# Fitting a nanobody to the helices of a DnaK suppressor-like protein

The surface covered by this nanobody was a helical face where leucine, isoleucine and valine side chains lay among glutamates and arginines. It belonged to a DnaK suppressor protein-like N-terminal domain-containing protein from Gammaproteobacteria. All structures and binding effects described here were predicted by computation, and none was measured in an experiment.

Target sequence: MDQDLEERRRSLEQRRDELSERLQRIKMDYGRGLERDLEEQALQLENAEVLHEISRVTAEELATIEAAIRRIEEAMGRQKPVRRS

Starting nanobody: QVQLVESGGGSVQAGGSLRLSCAASGYTDSDGAMAWFRQAPGKGDERVAVIIPGSDYTNYADSVKGRFTISQDNAKNTVYLQMNSLKPEDTALYYCASYDFDPDHTLEFNWGQGTQVTVSS

Predicted structure:
């Protein structure tokens, strides 16, 4: 049981880190457009709407994953009784 | 890299229908977006439709609303454009584009070579 929860937590932590990196990359590239494809820069005004929607979906998933990690950490005894020694 | 291959173009008379397909190969991520663009002779590019599979988001250019429908097969990273009630002004090179995250989680924009649609009166 604890090993199963630990594996699930690690998988969620990996996905969290991926989504966080995605949001950071979109933020860094947002004002520059997609510079690697210069022929496509004429389309950049239309692309801003798409980047905004991708960012919103990514942020919603990230919040869900962070909540799931907190629930797993609580179940794994991160709220152990404080010991006085 | 992502490669995009369009198919389904051709010639049709006004009022007719065509269905375009765009198959993506290489690294693709269902969390991104797919779109259809067109370029008519002597005009700039126009995004005609976009779909974001991670949400219920779709959007269409005003010129095609009610006539064109974008859809996607997530299992195959394939996007479709159903074009109904075609008009001569819909004549253009149609190409698809993808907004995909690569393994480094950078959002990449890619586009295909396109498929020609010709609508005659």
């Amino acid at each position: 049981m604890d090993q199963d929860l630990e594996e699930r937590r690690r998988s969620l932590e990996q996905r969290r880190d991926e989504l966080s990196e995605r949001l950071q990359r979109i933020k860094m590239d947002y004002g520059r457009g997609l510079e690697r494809d210069l022929e496509e820069q004429a389309l950049q005004l239309e692309n801003a709407e798409v980047l905004h929607e991708i960012s919103r979906v990514t942020a919603e998933e990230l919040a869900t994953i962070e909540a799931a990690i907190r629930r797993i950490e609580e179940a794994m005894g991160r709220q152990k009784p404080v010991r006085r020694s | 890299q992502v490669q995009l291959v369009e198919s389904g173009g051709g010639s049709v008379q006004a009022g007719g229908s065509l269905r375009l397909s765009c198959a993506a190969s290489g690294y693709t991520d269902s969390d991104g977006a797919m779109a259809w663009f067109r370029q008519a002779p002597g005009k700039g590019d126009e995004r005609v439709a976009v779909i974001i599979p991670g949400s219920d988001y779709t959007n269409y250019a005003d010129s095609v609303k009610g006539r064109f429908t974008i859809s996607q097969d997530n299992a195959k990273n394939t996007v479709y454009l159903q074009m109904n009630s075609l008009k001569p002004e819909d004549t253009a090179l149609y190409y698809c584009a993808s907004y995909d995250f690569d393994p480094d989680h950078t959002l990449e924009f890619n586009w295909g070579q396109g498929t020609q649609v010709t609508v005659s009166s």

Numbering runs sequentially along each chain and follows no antibody scheme. At the start, the binder's CDR1 loop formed salt bridges with target R15 and R22, CDR2 lay against target E49 and E53, and CDR3 reached target residues including I26, N47 and I54. Each trial mutated the parent sequence, meaning the best design up to that point, and was compared with it.

## CDR3 and its neighbouring loops

Trial 1 combined Y57S in CDR2 with F101W in CDR3, and the modelled interaction got stronger. The serine gave up tyrosine's contacts with target E49 and E53 and hydrogen-bonded to target R56. The tryptophan kept target R22 and I26 but lost I54. The whole pose also shifted, bringing binder F37 against target E46 and V50, so the gain could not be traced to either mutation. Both were kept.

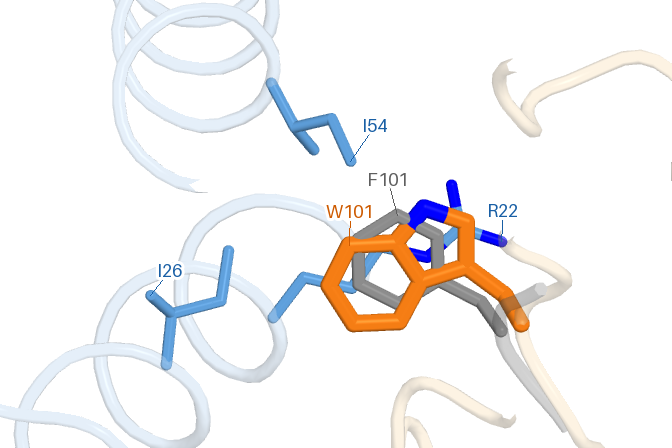
F101W, with the old side chain in gray, the new one in orange, and target R22, I26 and I54 in blue. Throughout, dashed lines are the polar contacts of just the one model drawn; the text counts only contacts that most of the models share.

Trial 2 made Y99Q and F109Y in CDR3, leaving the modelled interaction much weaker. Binder Y99 had hydrogen-bonded to target N47 and rested against V50 and I54, while binder F109 had touched target Y30, N47 and L51. The variant had no reliable pose. Glutamine can hydrogen-bond, but perhaps could not replace the ring's packing.

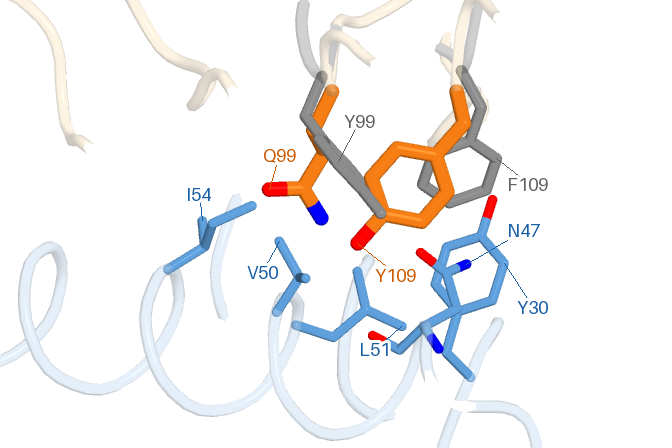
Y99Q and F109Y, laid onto the parent's pose near target Y30, N47, V50, L51 and I54.

With G32A in CDR1 and H105N in CDR3, trial 3 strengthened the modelled interaction. Alanine reached target I54, where glycine had made no lasting contact. Histidine had leaned on target E18 and E21, whereas asparagine hydrogen-bonded to E21 and R22, plausibly because an amide can both donate and accept. Binder W101 regained target I54, although binder D31 lost its salt bridges. Both mutations joined the parent sequence.

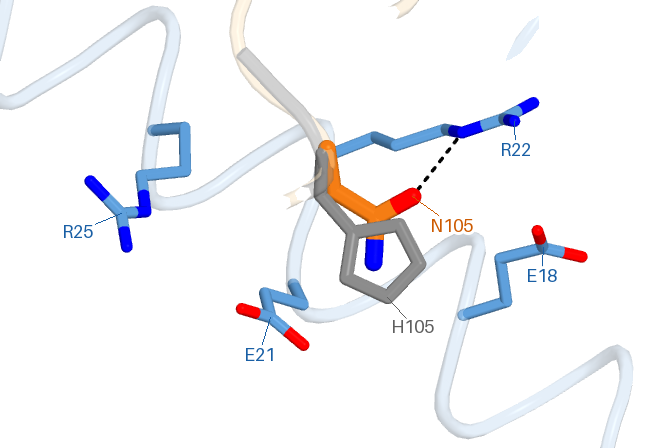
H105N among target E18, E21, R22 and R25.

Trial 4 paired I52K in CDR2 with N105Y, and the modelled interaction became far weaker. Binder I52 had fitted against target E53, I54 and V57. Lysine put a charge by that largely nonpolar patch, and tyrosine removed the amide that bonded to target E21 and R22. Either could explain why the variant had no dependable placement.

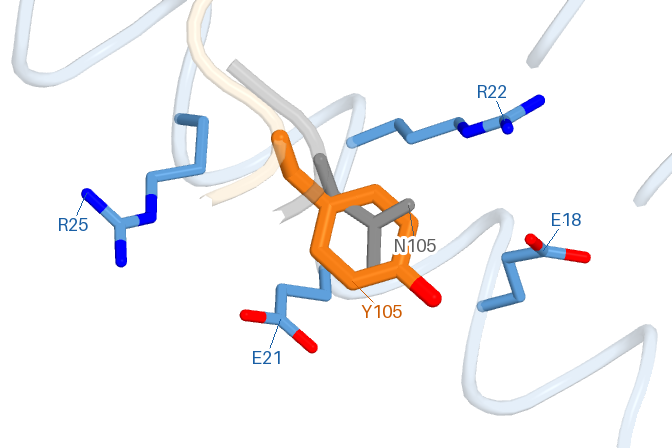
N105Y, overlaid on the parent's pose beside target E18, E21, R22 and R25.

S57I and N105V, in trial 5, also weakened the modelled interaction greatly. The serine had hydrogen-bonded to target R56, and the asparagine to target E21 and R22. No clear pose emerged, but hydrocarbon side chains cannot make such bonds and probably suited these charged neighbours poorly.

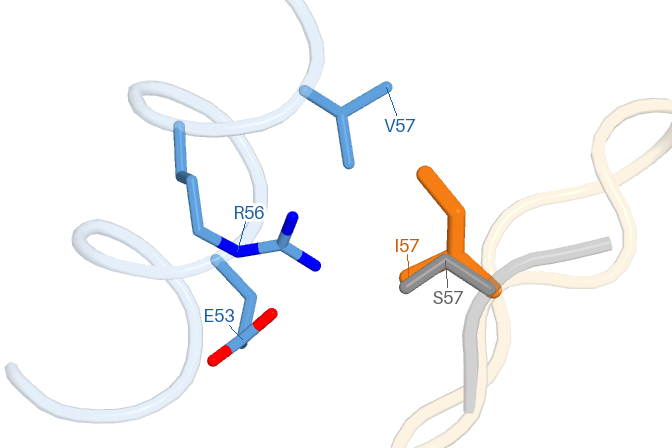
S57I, laid onto the parent's pose near target E53, R56 and V57.

Trial 6 introduced S55M in CDR2 with Y99V and gave a much weaker modelled interaction. Binder S55 had only grazed target V57, whereas binder Y99 had engaged target N47, V50 and I54. Valine lacks tyrosine's reach and hydroxyl, making it a plausible cause, though the pose was too uncertain to tell.

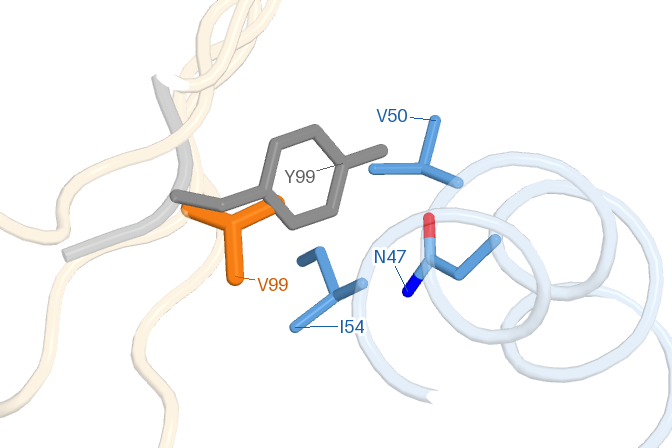
Y99V with target N47, V50 and I54.

In trial 7, A32F and N105W made the modelled interaction far weaker. Large rings replaced both the methyl group touching target I54 and the amide bonded to target E21 and R22. Crowding was a possible reason, but there was no trustworthy pose in which to check it.

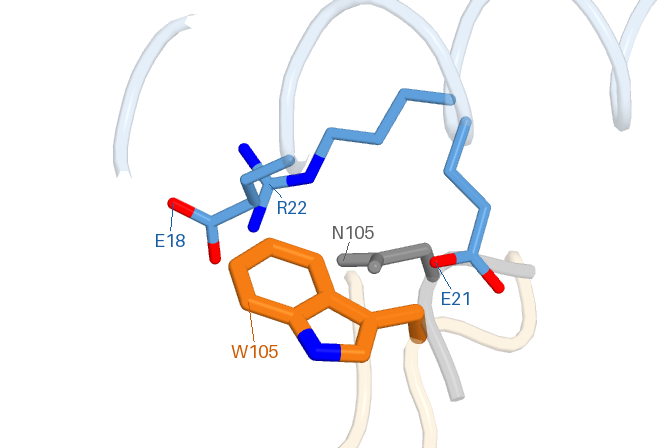
N105W, superimposed on the parent's pose by target E18, E21 and R22.

Trial 8 brought I52V and N105D, and the modelled interaction got weaker. Valine kept target E53 and V57 but no longer reached I54. Aspartate formed a salt bridge with target R22, yet lost the hydrogen bond to E21 and sat close to the negative E18. Repulsion may have outweighed the new attraction.

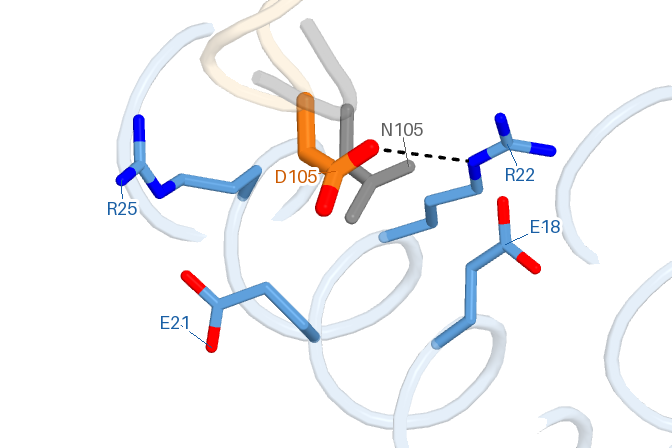
N105D beside target E18, E21, R22 and R25.

## Around target R25, I26 and D29

Trial 9 made a single CDR3 mutation, T106R, and the modelled interaction grew stronger. Threonine had only brushed target R25 and D29. The longer arginine lay along R25 and formed a salt bridge with D29, while binder D104 gained a backbone hydrogen bond to target R25. These gains apparently outweighed placing like charges side by side, and T106R was carried forward.

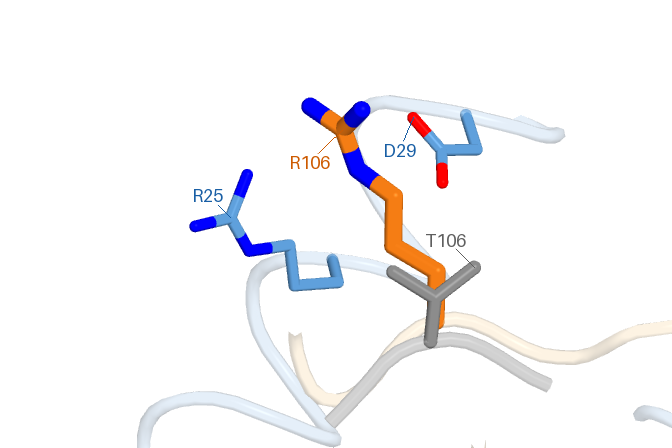
T106R with target R25 and D29.

D104S and L107V followed in trial 10, and the modelled interaction was much weaker. In CDR3, position 104 lost its backbone hydrogen bond to target R25. Leucine had nestled against target I26 and I54, but the shorter valine touched target D29 and L51 instead. Binder S57 also lost its bond to target R56, suggesting a disturbance beyond this loop.

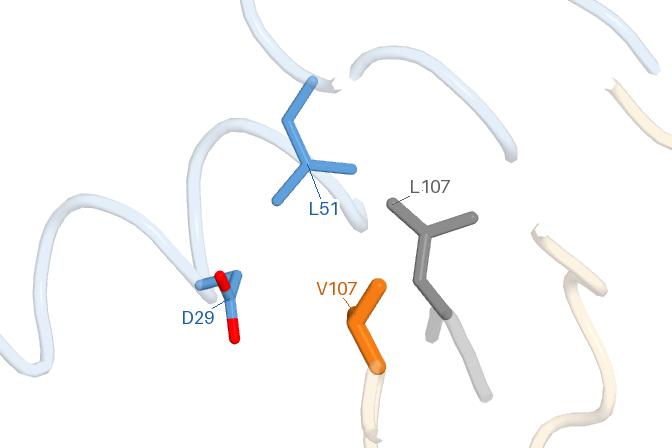
L107V near target D29 and L51, with the parent laid onto the new pose.

Trial 11 combined R106L with F109W, which sharply weakened the modelled interaction. Leucine could not keep arginine's salt bridge to target D29, and tryptophan may have been too bulky for phenylalanine's place against target Y30, N47 and L51. With no settled pose, both explanations remained tentative.

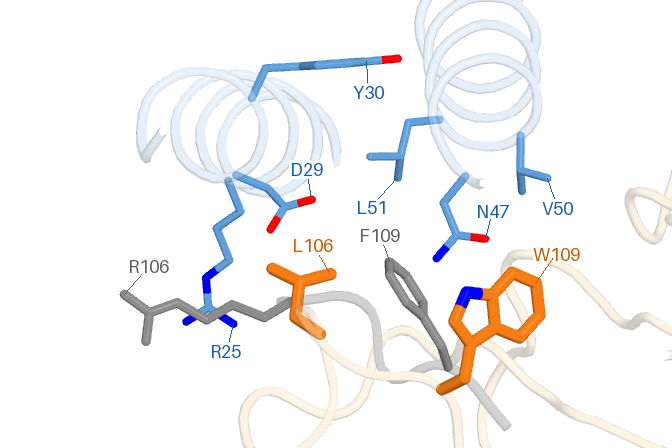
R106L and F109W with target R25, D29, Y30, N47 and L51.

In trial 12, D104N and L107I produced a far weaker modelled interaction. Position 104 retained its backbone bond to target R25. Isoleucine kept target I26 and gained a backbone hydrogen bond to Y30, but lost I54. Valine had lost that contact too, hinting that side chains branched next to the backbone fitted less well than leucine, although position 104 changed both times.

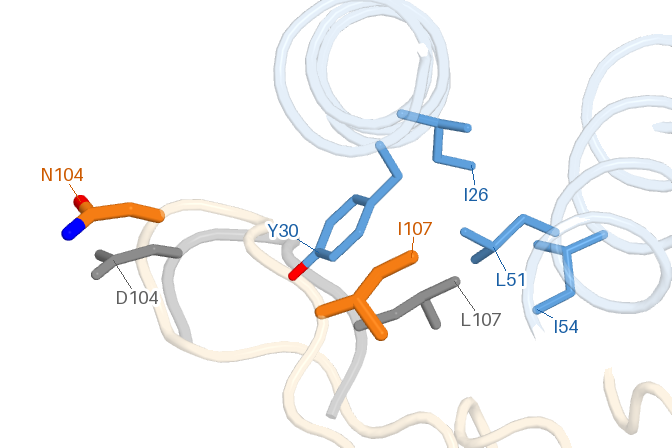
L107I and D104N, shown with target I26, Y30, L51 and I54.

Trial 13 made I52M and W101Q, and the modelled interaction weakened greatly. Binder W101 had covered target R22, I26 and I54, a span that the smaller, polar glutamine was unlikely to match. Methionine meanwhile replaced a compact contact with target E53, I54 and V57 with a more flexible chain. The variant could not be placed reliably.

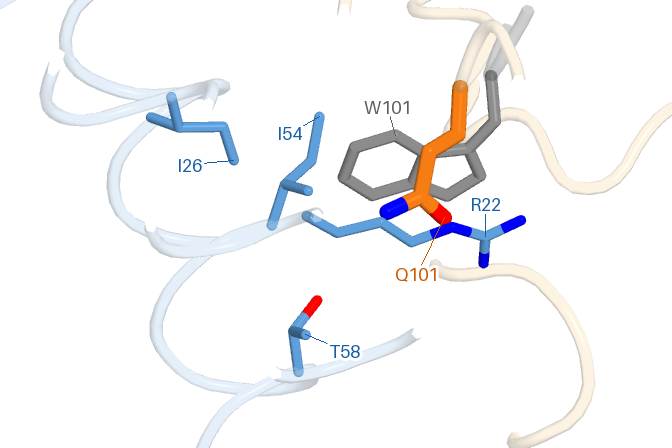
W101Q, laid onto the parent's pose near target R22, I26, I54 and T58.

After D104G and R106Y in trial 14, the modelled interaction was weaker. Glycine preserved the backbone bond to target R25, and tyrosine lay against that arginine and hydrogen-bonded to it. However, the salt bridge to target D29 disappeared and binder W101 lost target I54. Renewed salt bridges from binder D31 to target R15 and R22 apparently did not compensate.

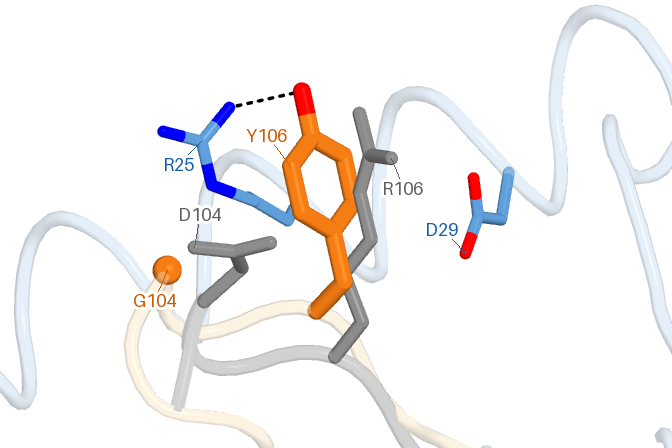
R106Y and D104G beside target R25 and D29.

## The patch around target N47 and its flanks

Trial 15 paired I52V with F109M, and the modelled interaction came out stronger. Of their predecessors' contacts, valine kept only target V57 and methionine only target Y30, so local packing did not explain the gain. The framework may have settled better: binder F37 gained target L43 and N47, and binder D45 met target L43 and left the like-charged E46. Both mutations entered the parent sequence.

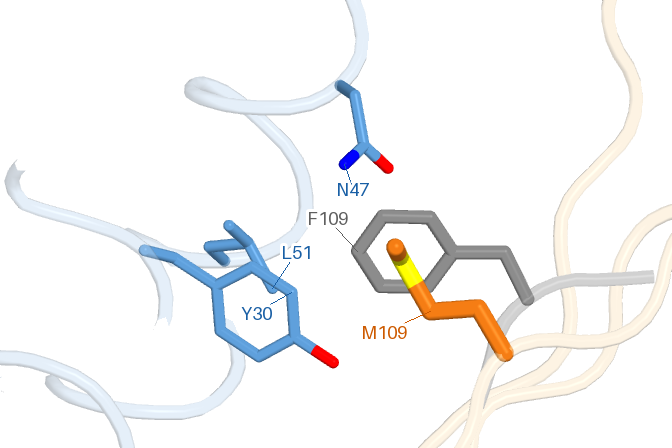
F109M with target Y30, N47 and L51.

Y99R alone, in trial 16, made the modelled interaction much weaker. Tyrosine had hydrogen-bonded to target N47 while its ring lay against V50, L51 and I54. Arginine yielded no convincing pose, probably because a flexible, charged chain was a poor substitute on this nonpolar patch. Here the loss could be assigned to position 99 itself.

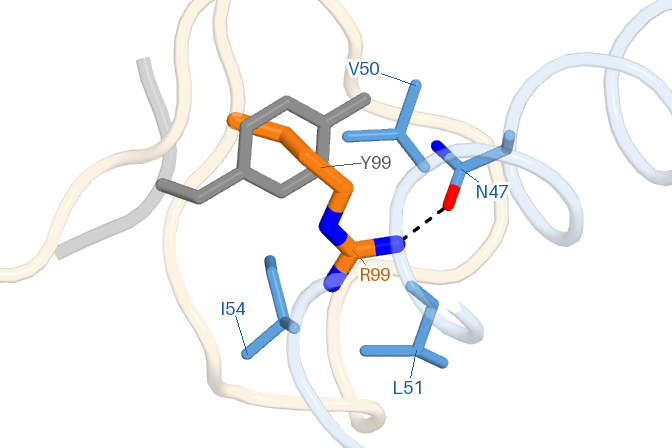
Y99R among target N47, V50, L51 and I54.

Trial 17 joined A35P in CDR1 to Y99W, with a far weaker modelled interaction as the result. Tryptophan still covered target V50, L51 and I54 but lost the hydrogen bond to N47. Proline gave up alanine's faint touch on target V50 and may have distorted the backbone, as nearby binder F37 lost target E46 and N47.

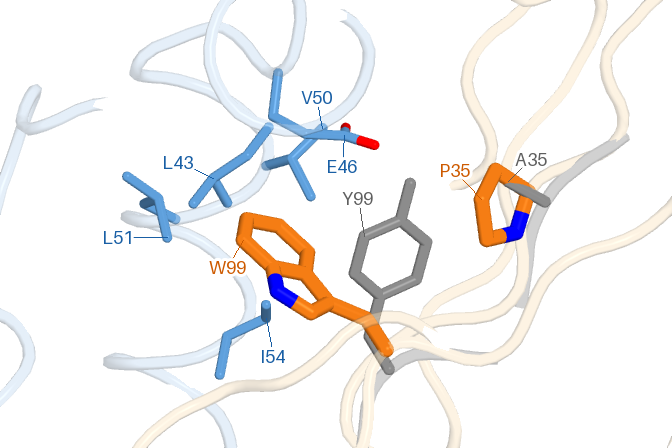
Y99W and A35P near target L43, E46, V50, L51 and I54, with the parent laid onto the new pose.

Y99I and R106F made up trial 18, and the modelled interaction got much weaker. Isoleucine could not supply tyrosine's hydrogen bond to target N47. Phenylalanine removed the like charge beside target R25, but any relief was seemingly too small, and no credible pose was found.

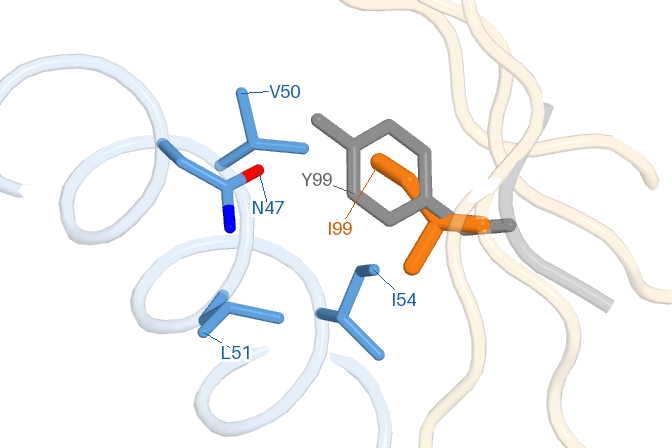
Y99I, overlaid on the parent's pose by target N47, V50, L51 and I54.

## The charged edge from target E18 to R25

Trial 19 combined N105D with R106K and left the modelled interaction far weaker. Aspartate again formed a salt bridge with target R22 while sitting near E18, and this time it lost E21 altogether. Lysine kept the positive charge but only skimmed target R25, where arginine had packed. Binder M109 also lost target Y30.

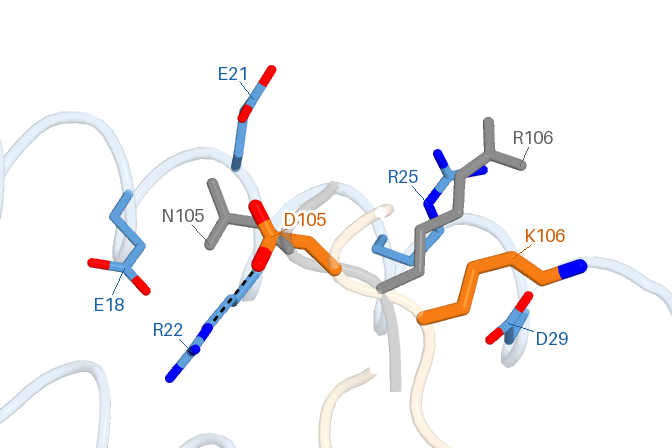
N105D and R106K with target E18, E21, R22, R25 and D29.

## The whole interface

The best design came from trial 15 and carried G32A, I52V, Y57S, F101W, H105N, T106R and F109M. Its modelled interaction was much stronger than the starting nanobody's, and its interface was predicted with confidence.

Final nanobody: QVQLVESGGGSVQAGGSLRLSCAASGYTDSDAAMAWFRQAPGKGDERVAVIVPGSDSTNYADSVKGRFTISQDNAKNTVYLQMNSLKPEDTALYYCASYDWDPDNRLEMNWGQGTQVTVSS

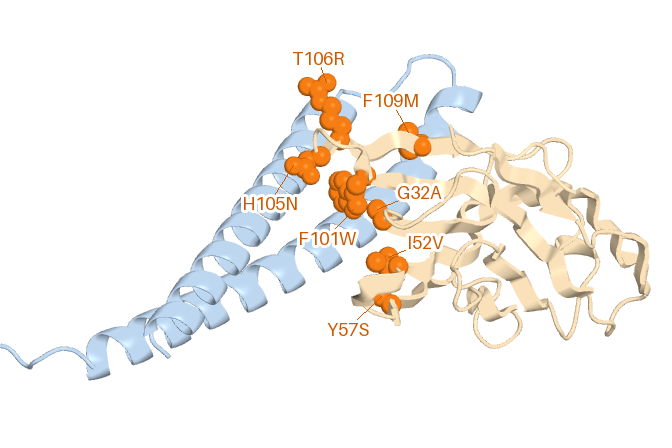
The final complex, with the target in pale blue, the binder in pale orange and the side chains that differ from the start as orange spheres.

The predictions favored a nonpolar centre around target I54, covered by binder A32, A33, Y99, W101 and L107. The clearest preference was for tyrosine at 99, combining ring packing with a hydrogen bond to target N47. Paired mutations pointed more tentatively to a small residue at 32, a large aromatic at 101 and leucine at 107. Binder V52 and M109 were favored together, with framework F37 extending the contact to target L43.

At the charged edges, the predictions favored small, neutral hydrogen-bonding groups: binder S57 by target E53 and R56, and binder N105 by target E21 and R22. Arginine was preferred at 106. Its salt bridge to target D29 was absent from the final model, so its packing along R25 may also have mattered.

The predictions argued most directly against replacing binder Y99. They also disfavored charge at 52, bulky, nonpolar or acidic residues at 105, valine or isoleucine at 107, and larger rings at 109, though each of these was seen only alongside another mutation.